The target is phosphoribosyl-ATP pyrophosphatase from Myxococcia.

Target sequence: MNRNMEILDRLYEIITARRDERPSGSYVVSLLDGGWDEMAAKVREEAEEVAQAARDEGDDALAHEVADLLFHVWVMMVSRGVPPSAVFAKLEERFGVGGLEEKASRTGEPSQARGQSRSD

Starting minibinder sequence: DNFFDFLNDPETLETLLRILDMIQDALREYLKNAGGAEAEIIKAILKAIAPIRRFLKRRKDGSGEEIEEIFEEAQ

Predicted complex (target, then binder):
């Protein structure tokens, strides 16, 4: 749909292709073969890199580390088969609540913004 | 003098990264109670260490070239 979201979908597709094609020496393949503990450890490391860049470095460094974090999170999503559209749908659900906090439900009930329940 | 040959040795890179992590952690802990000029000096040191650490990490992981290729392909 919009250009920036298309880039995130393409990233997912390319990582998926690396998983399926298994080119020699692929970092993506090494992460996947390392298993959940290795992938999770890399995501935590990159999240710490983002926090450090935000605290200690300039805008370009922060953007770079955010992109690296997204890359490693996307590897985990490919491993689980969870597409980026699922994440975008979660974000859109919160926008669709019209500013209400989903967790603010008095009964602990989840978001009211259930797809086709959007009214006009 | 082959000081920069360490860039090709993953075990040495791992050790340097652990040392930098320890230094940064200690500085951040110190920063919690620092103020004024002392805090600004510590922040400047952290800002100087951070990109060096990032460069070493990317070199140790061997990841940077493929990640860049993938992002370029995604454009």
């Amino acid at each position: 749909m919009n250009r920036n979201m298309e880039i995130l979908d393409r990233l997912y597709e390319i990582i998926t292709a690396r998983r399926d094609e298994r080119p020699s020496g692929s970092y993506v393949v090494s992460l996947l073969d390392g298993g959940w503990d290795e992938m999770a450890a890399k995501v935590r490391e990159e999240a710490e890199e983002v926090a450090q860049a935000a605290r200690d470095e300039g805008d370009d460094a922060l953007a770079h580390e955010v992109a690296d974090l997204l890359f490693h999170v996307w590897v985990m999503m490919v491993s689980r088969g969870v597409p980026p559209s699922a994440v975008f749908a979660k974000l859109e659900e919160r926008f669709g609540v019209g500013g209400l906090e989903e967790k603010a439900s008095r009964t602990g009930e989840p978001s009211q913004a259930r797809g086709q329940s959007r009214s006009d | 003098d082959n000081f920069f040959d360490f860039l090709n040795d993953p075990e040495t890179l791992e050790t340097l990264l652990r040392i930098l992590d320890m230094i940064q952690d200690a500085l951040r802990e110190y920063l919690k109670n620092a103020g004024g000029a002392e805090a600004e000096i510590i922040k400047a040191i952290l800002k100087a260490i951070a990109p060096i650490r990032r460069f070493l990490k990317r070199r140790k992981d061997g990841s940077g070239e493929e990640i860049e290729e993938i992002f370029e392909e995604a454009q």

Every structure and binding effect described here is computed, a presumably reasonable guess rather than a measurement.

## Candidate 1

Changing the binder's lysine 60 to arginine and phenylalanine 71 to tryptophan improves predicted binding. Arg60, on helix 2, stays near the target's like-charged Lys42 but adds a salt bridge to its Glu45. On helix 3, the larger Trp71 ring keeps target Leu11 and Ala67 and trades target Phe71 for Ile7. Either edit could be responsible, and both enter the baseline.

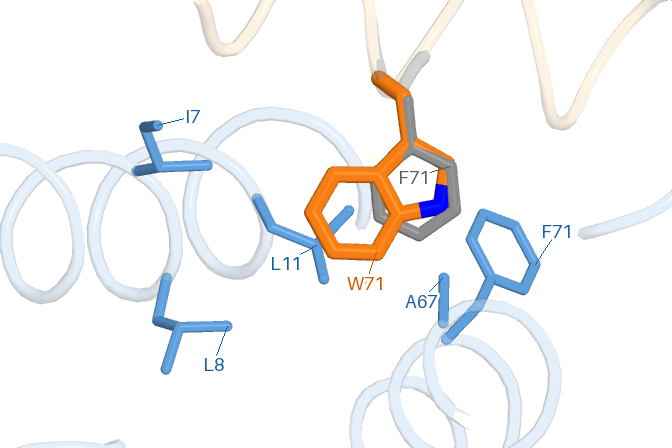
Phenylalanine 71 to tryptophan, with the old side chain gray, the new one orange, and target Ile7, Leu8, Leu11, Ala67 and Phe71 blue. These views use one predicted model apiece and draw its polar contacts as dashes; some don't hold up in repeat predictions, and the text doesn't count them.

## Candidate 2

With arginine 58 to asparagine and glutamate 73 to tryptophan, predicted affinity decreases. The shorter Asn58 loses a hydrogen bond to target His64 and a salt bridge to target Asp68. Trp73 still rests against target Ile14 but gives up the salt bridge to target Arg18. Both edits remove polar contacts, and neither is kept.

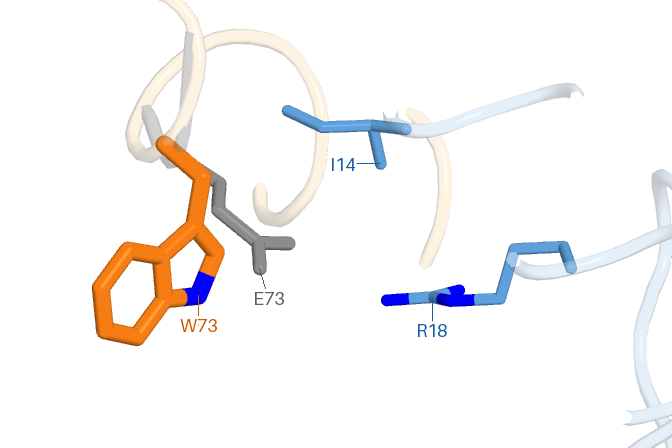
Glutamate 73 to tryptophan, beside target Ile14 and Arg18.

## Candidate 3

Arginine 60 to methionine and glutamate 66 to tryptophan reduce predicted binding. The binder cannot be placed reliably, so its new contacts are unknown. In the baseline, Glu66 pairs with target Arg18 and hydrogen-bonds to the target's Ser26 and Tyr27 backbone. Tryptophan probably cannot replace that carboxylate, and methionine has no charge to offer target Glu45.

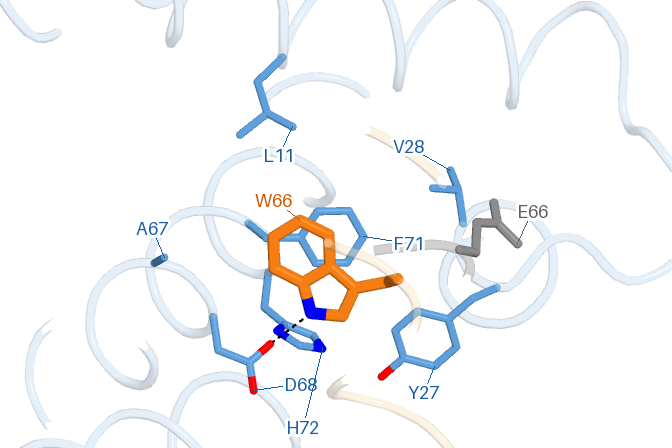
Glutamate 66 to tryptophan, with target residues including Tyr27, Val28 and Phe71.

## Candidate 4

This candidate, arginine 60 to lysine with isoleucine 67 to tyrosine, is predicted to bind worse. Its position on the target is uncertain. The baseline's Ile67 nestles against target Tyr27 and Phe71, where a bulkier ring with a hydroxyl may fit poorly. Returning to Lys60 may also cost the bridge to target Glu45.

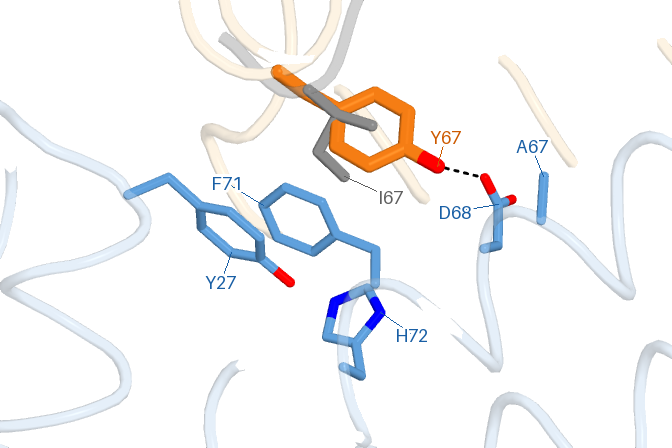
Isoleucine 67 to tyrosine, with target residues including Tyr27, Phe71 and His72.

## Candidate 5

Predicted affinity decreases sharply with arginine 53 to tyrosine and alanine 74 to arginine. No dependable arrangement emerges, leaving only the old contacts as clues. Tyrosine cannot keep Arg53's salt bridge to target Glu49. Ala74 lies against target Arg10, so an arginine there could bring both crowding and charge repulsion.

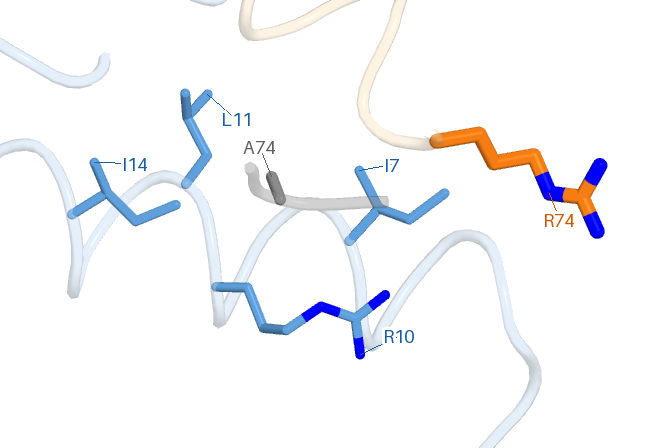
Alanine 74 to arginine, overlaid on the baseline's pose, with target Ile7, Arg10, Leu11 and Ile14.

## Candidate 6

Editing arginine 60 to histidine and glutamate 66 to arginine reduces predicted binding. Neither new residue holds a consistent contact with the target. The charge reversal at binder position 66 plausibly repels target Arg18, and the hydrogen bonds to the target's Ser26 and Tyr27 disappear. Binder Arg58 also loses its bridge to target Asp68.

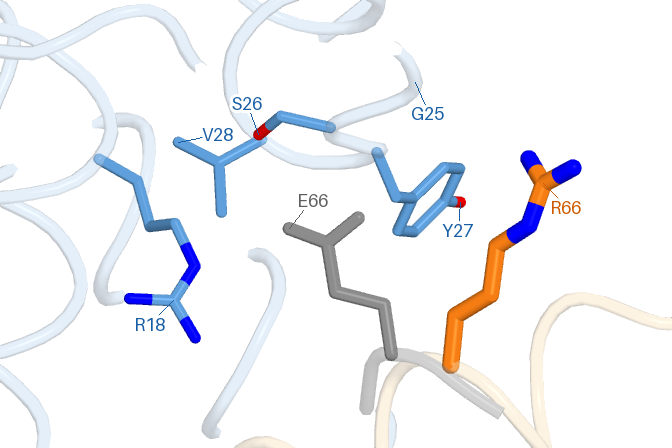
Glutamate 66 to arginine, with target Arg18, Gly25, Ser26, Tyr27 and Val28.

## Candidate 7

Together, arginine 60 to lysine, serine 63 to phenylalanine and alanine 74 to glycine lower predicted affinity. The modelled complex is too uncertain to show why. Phenylalanine may crowd target Tyr27, which the small Ser63 touches, while glycine removes the methyl group beside target Arg10 and tends to loosen helices.

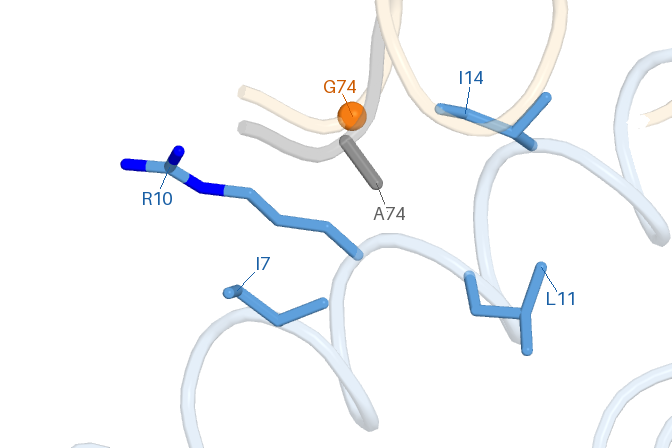
Alanine 74 to glycine, with target Ile7, Arg10, Leu11 and Ile14.

## Candidate 8

With glutamine 24 to arginine and lysine 57 to arginine, the design is predicted to bind better. Lys57 already pairs with target Glu45 and Glu49, and arginine's broad guanidinium group extends those salt bridges to target Glu46 and Glu65. Arg24, on helix 1, only grazes target Gln52 and Glu57. The contacts point to Arg57, though its effect is not isolated. Both edits join the baseline.

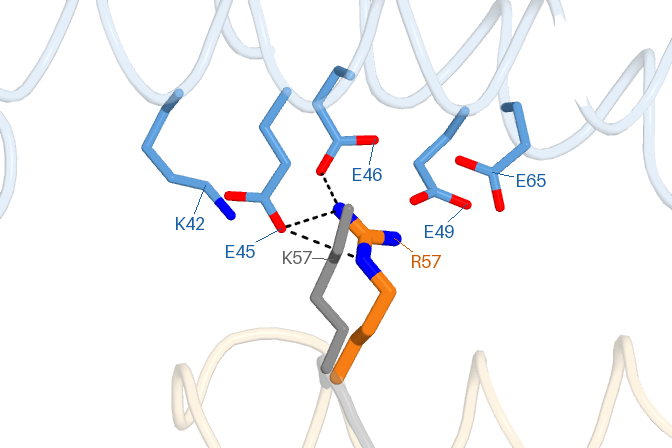
Lysine 57 to arginine, among target Lys42, Glu45, Glu46, Glu49 and Glu65.

## Candidate 9

Arginine 58 to glutamine and alanine 74 to valine leave predicted binding essentially unchanged. In this baseline Arg58 only brushes target His64, and Gln58 is similarly marginal at target Asp68. Val74 adds contact with target Ile7, Leu11 and Ile14, but binder Trp71 loses target Ile7, perhaps offsetting the gain. The baseline stands.

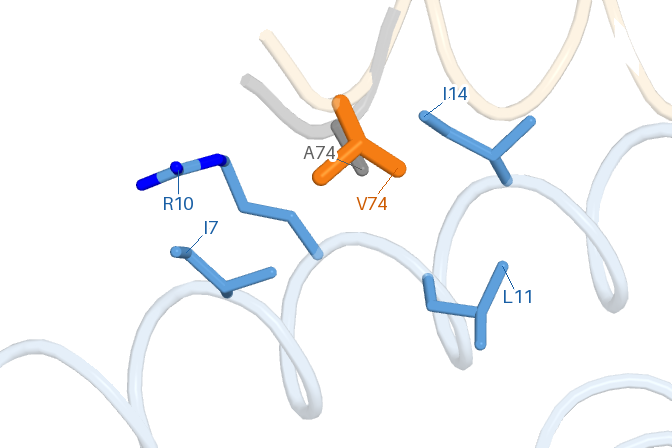
Alanine 74 to valine, beside target Ile7, Arg10, Leu11 and Ile14.

## Candidate 10

Predicted binding is reduced by arginine 28 to glutamine and isoleucine 49 to leucine. On helix 1, Arg28 hydrogen-bonds to target Gln52 and forms salt bridges with target Asp56 and Glu57. Neutral Gln28 offers only hydrogen bonds, to target Arg55 and Asp56. Binder position 49 has no lasting target contact in either form, so losing Arg28 is the likelier cause.

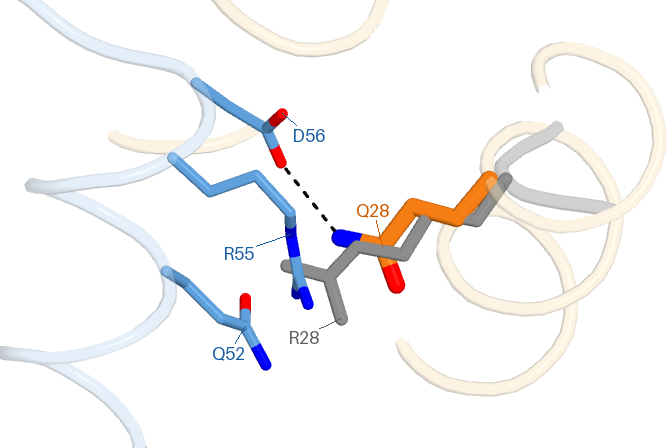
Arginine 28 to glutamine, with the old binder overlaid on the new pose, beside target Gln52, Arg55 and Asp56.

## Candidate 11

Changing arginine 58 to tyrosine and glutamate 73 to glutamine increases predicted affinity. Tyr58 replaces a marginal contact with packing and a hydrogen bond at target Asp68. Gln73 stays against target Ile14 and exchanges its salt bridge to target Arg18 for a hydrogen bond. Shedding a negative charge may suit this largely acidic site. Both edits are carried forward.

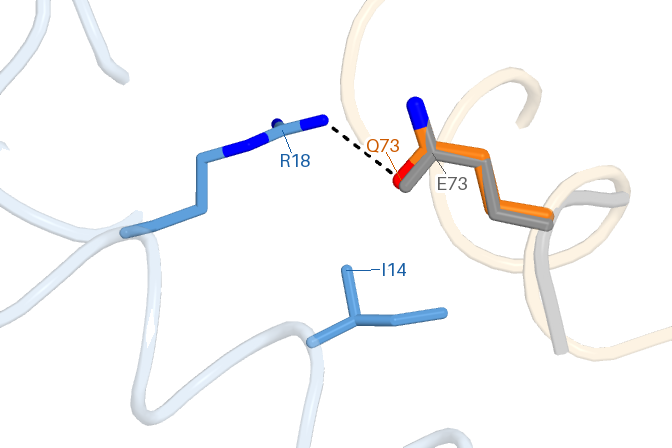
Glutamate 73 to glutamine, beside target Ile14 and Arg18.

## Candidate 12

Leucine 17 to isoleucine, leucine 46 to isoleucine and arginine 53 to lysine improve predicted binding. Binder position 17 makes no regular target contact, Ile46 touches target Asp56 more lightly than leucine does, and Lys53 preserves the bridge to target Glu49. Elsewhere, binder Tyr58 gains a hydrogen bond to target His64, while binder Arg57 loses its bridge to target Glu49. These shifts do not clearly explain the gain. All three edits enter the baseline.

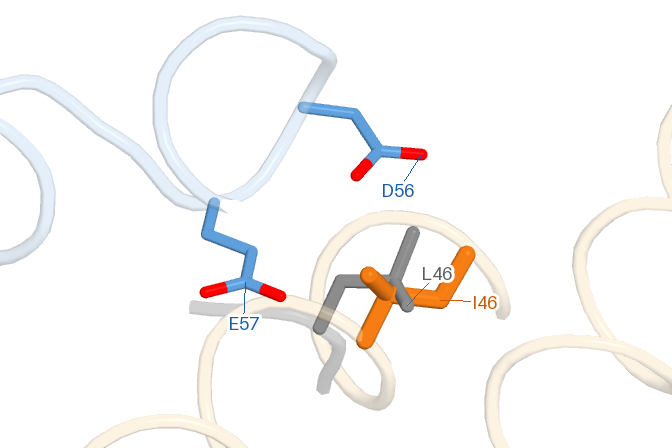
Leucine 46 to isoleucine, near target Asp56 and Glu57.

## Candidate 13

The candidate with arginine 28 to histidine, lysine 47 to arginine and alanine 50 to glutamate is predicted to bind far worse. His28 loses the salt bridges to target Asp56 and Glu57, which Arg47 only skims. Glu50 puts a negative charge beside those same acids and target Glu49. Repulsion probably compounds the lost attraction.

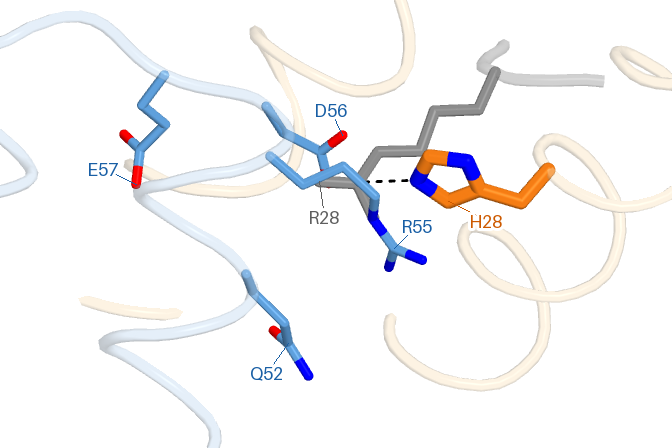
Arginine 28 to histidine, with target Gln52, Arg55, Asp56 and Glu57.

## Candidate 14

Reverting isoleucine 46 to leucine and glutamine 73 to glutamate decreases predicted affinity. Leu46 remains at the fringe of target Asp56 and Glu57, and binder Lys47 loses contact with the latter. Glu73 regains its salt bridge to target Arg18, so the edited residues' own contacts offer little explanation.

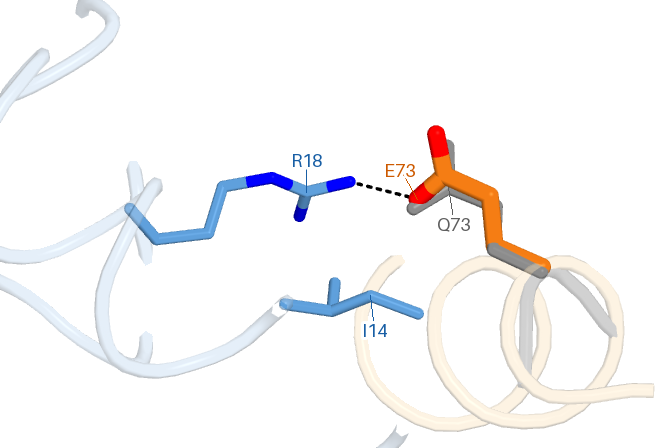
Glutamine 73 to glutamate, beside target Ile14 and Arg18.

## Candidate 15

With arginine 57 to lysine and glutamine 73 to glutamate, predicted binding is reduced. Lys57 keeps the bridges to target Glu45 and Glu46 and gains one to target Glu49, but no longer reaches target Glu65. Glu73 again pairs with target Arg18. Its presence in both this decline and the previous one suggests glutamine suits the position better, though neither candidate tests it alone.

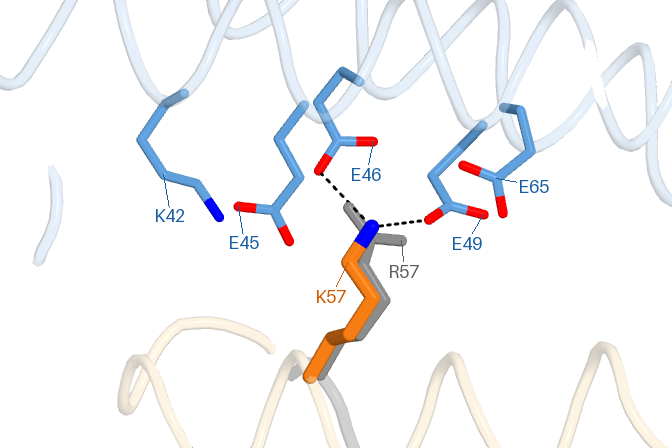
Arginine 57 to lysine, among target Lys42, Glu45, Glu46, Glu49 and Glu65.

## Candidate 16

Arginine 28 to histidine and glycine 62 to alanine give a design predicted to bind worse. His28 hydrogen-bonds to target Arg55 and Asp56 but, being shorter and mostly neutral, forms no salt bridges. Binder Arg57 also loses its bridge to target Glu65. Ala62, in a loop, touches target Tyr27 as faintly as glycine does, which again points to the loss of Arg28.

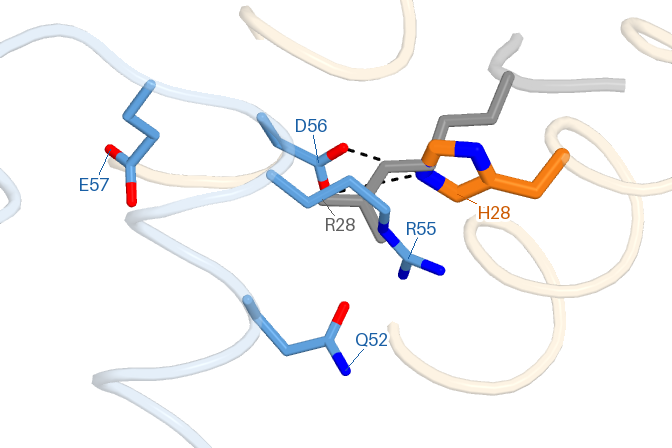
Arginine 28 to histidine, beside target Gln52, Arg55, Asp56 and Glu57.

## What the target wants

Candidate 12 is the best design overall and is predicted to bind far better than the start. It combines the edits of candidates 1, 8, 11 and 12.

Final sequence: DNFFDFLNDPETLETLIRILDMIRDALREYLKNAGGAEAEIIKAIIKAIAPIKRFLRYRRDGSGEEIEEIWEQAQ

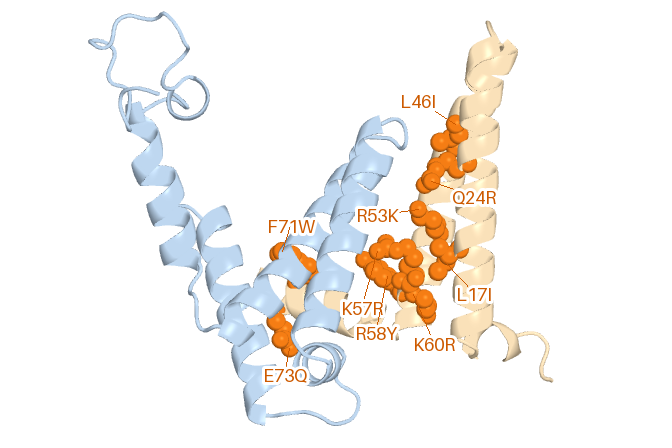
The final complex, with the target pale blue, the binder pale orange, and side chains that differ from the start as orange spheres.

The predictions favor positive side chains on binder helices 1 and 2, facing the target's acids. Arg28 serves target Gln52, Asp56 and Glu57, with support from binder Arg24. Arg57 spans target Glu45, Glu46 and Glu65, flanked by binder Lys53 and Arg60. Tyrosine at binder position 58 supplies hydrogen bonds to target His64 and Asp68.

On helix 3, they favor hydrophobic Ile67, Ile70 and Trp71 against the target's Ile7, Leu11, Ile14, Tyr27 and Phe71. Polar residues edge this patch: binder Glu66 holds target Arg18, Ser26 and the neighbouring backbone, and binder Gln73 hydrogen-bonds to the same arginine. Binder position 74 appears to suit alanine or valine.

The predictions argue against replacing the binder's Arg28 or Glu66, placing an acid at its position 50, or putting large side chains at its positions 63, 67 and 74. Because every edit comes with others, these preferences for single positions remain inferences.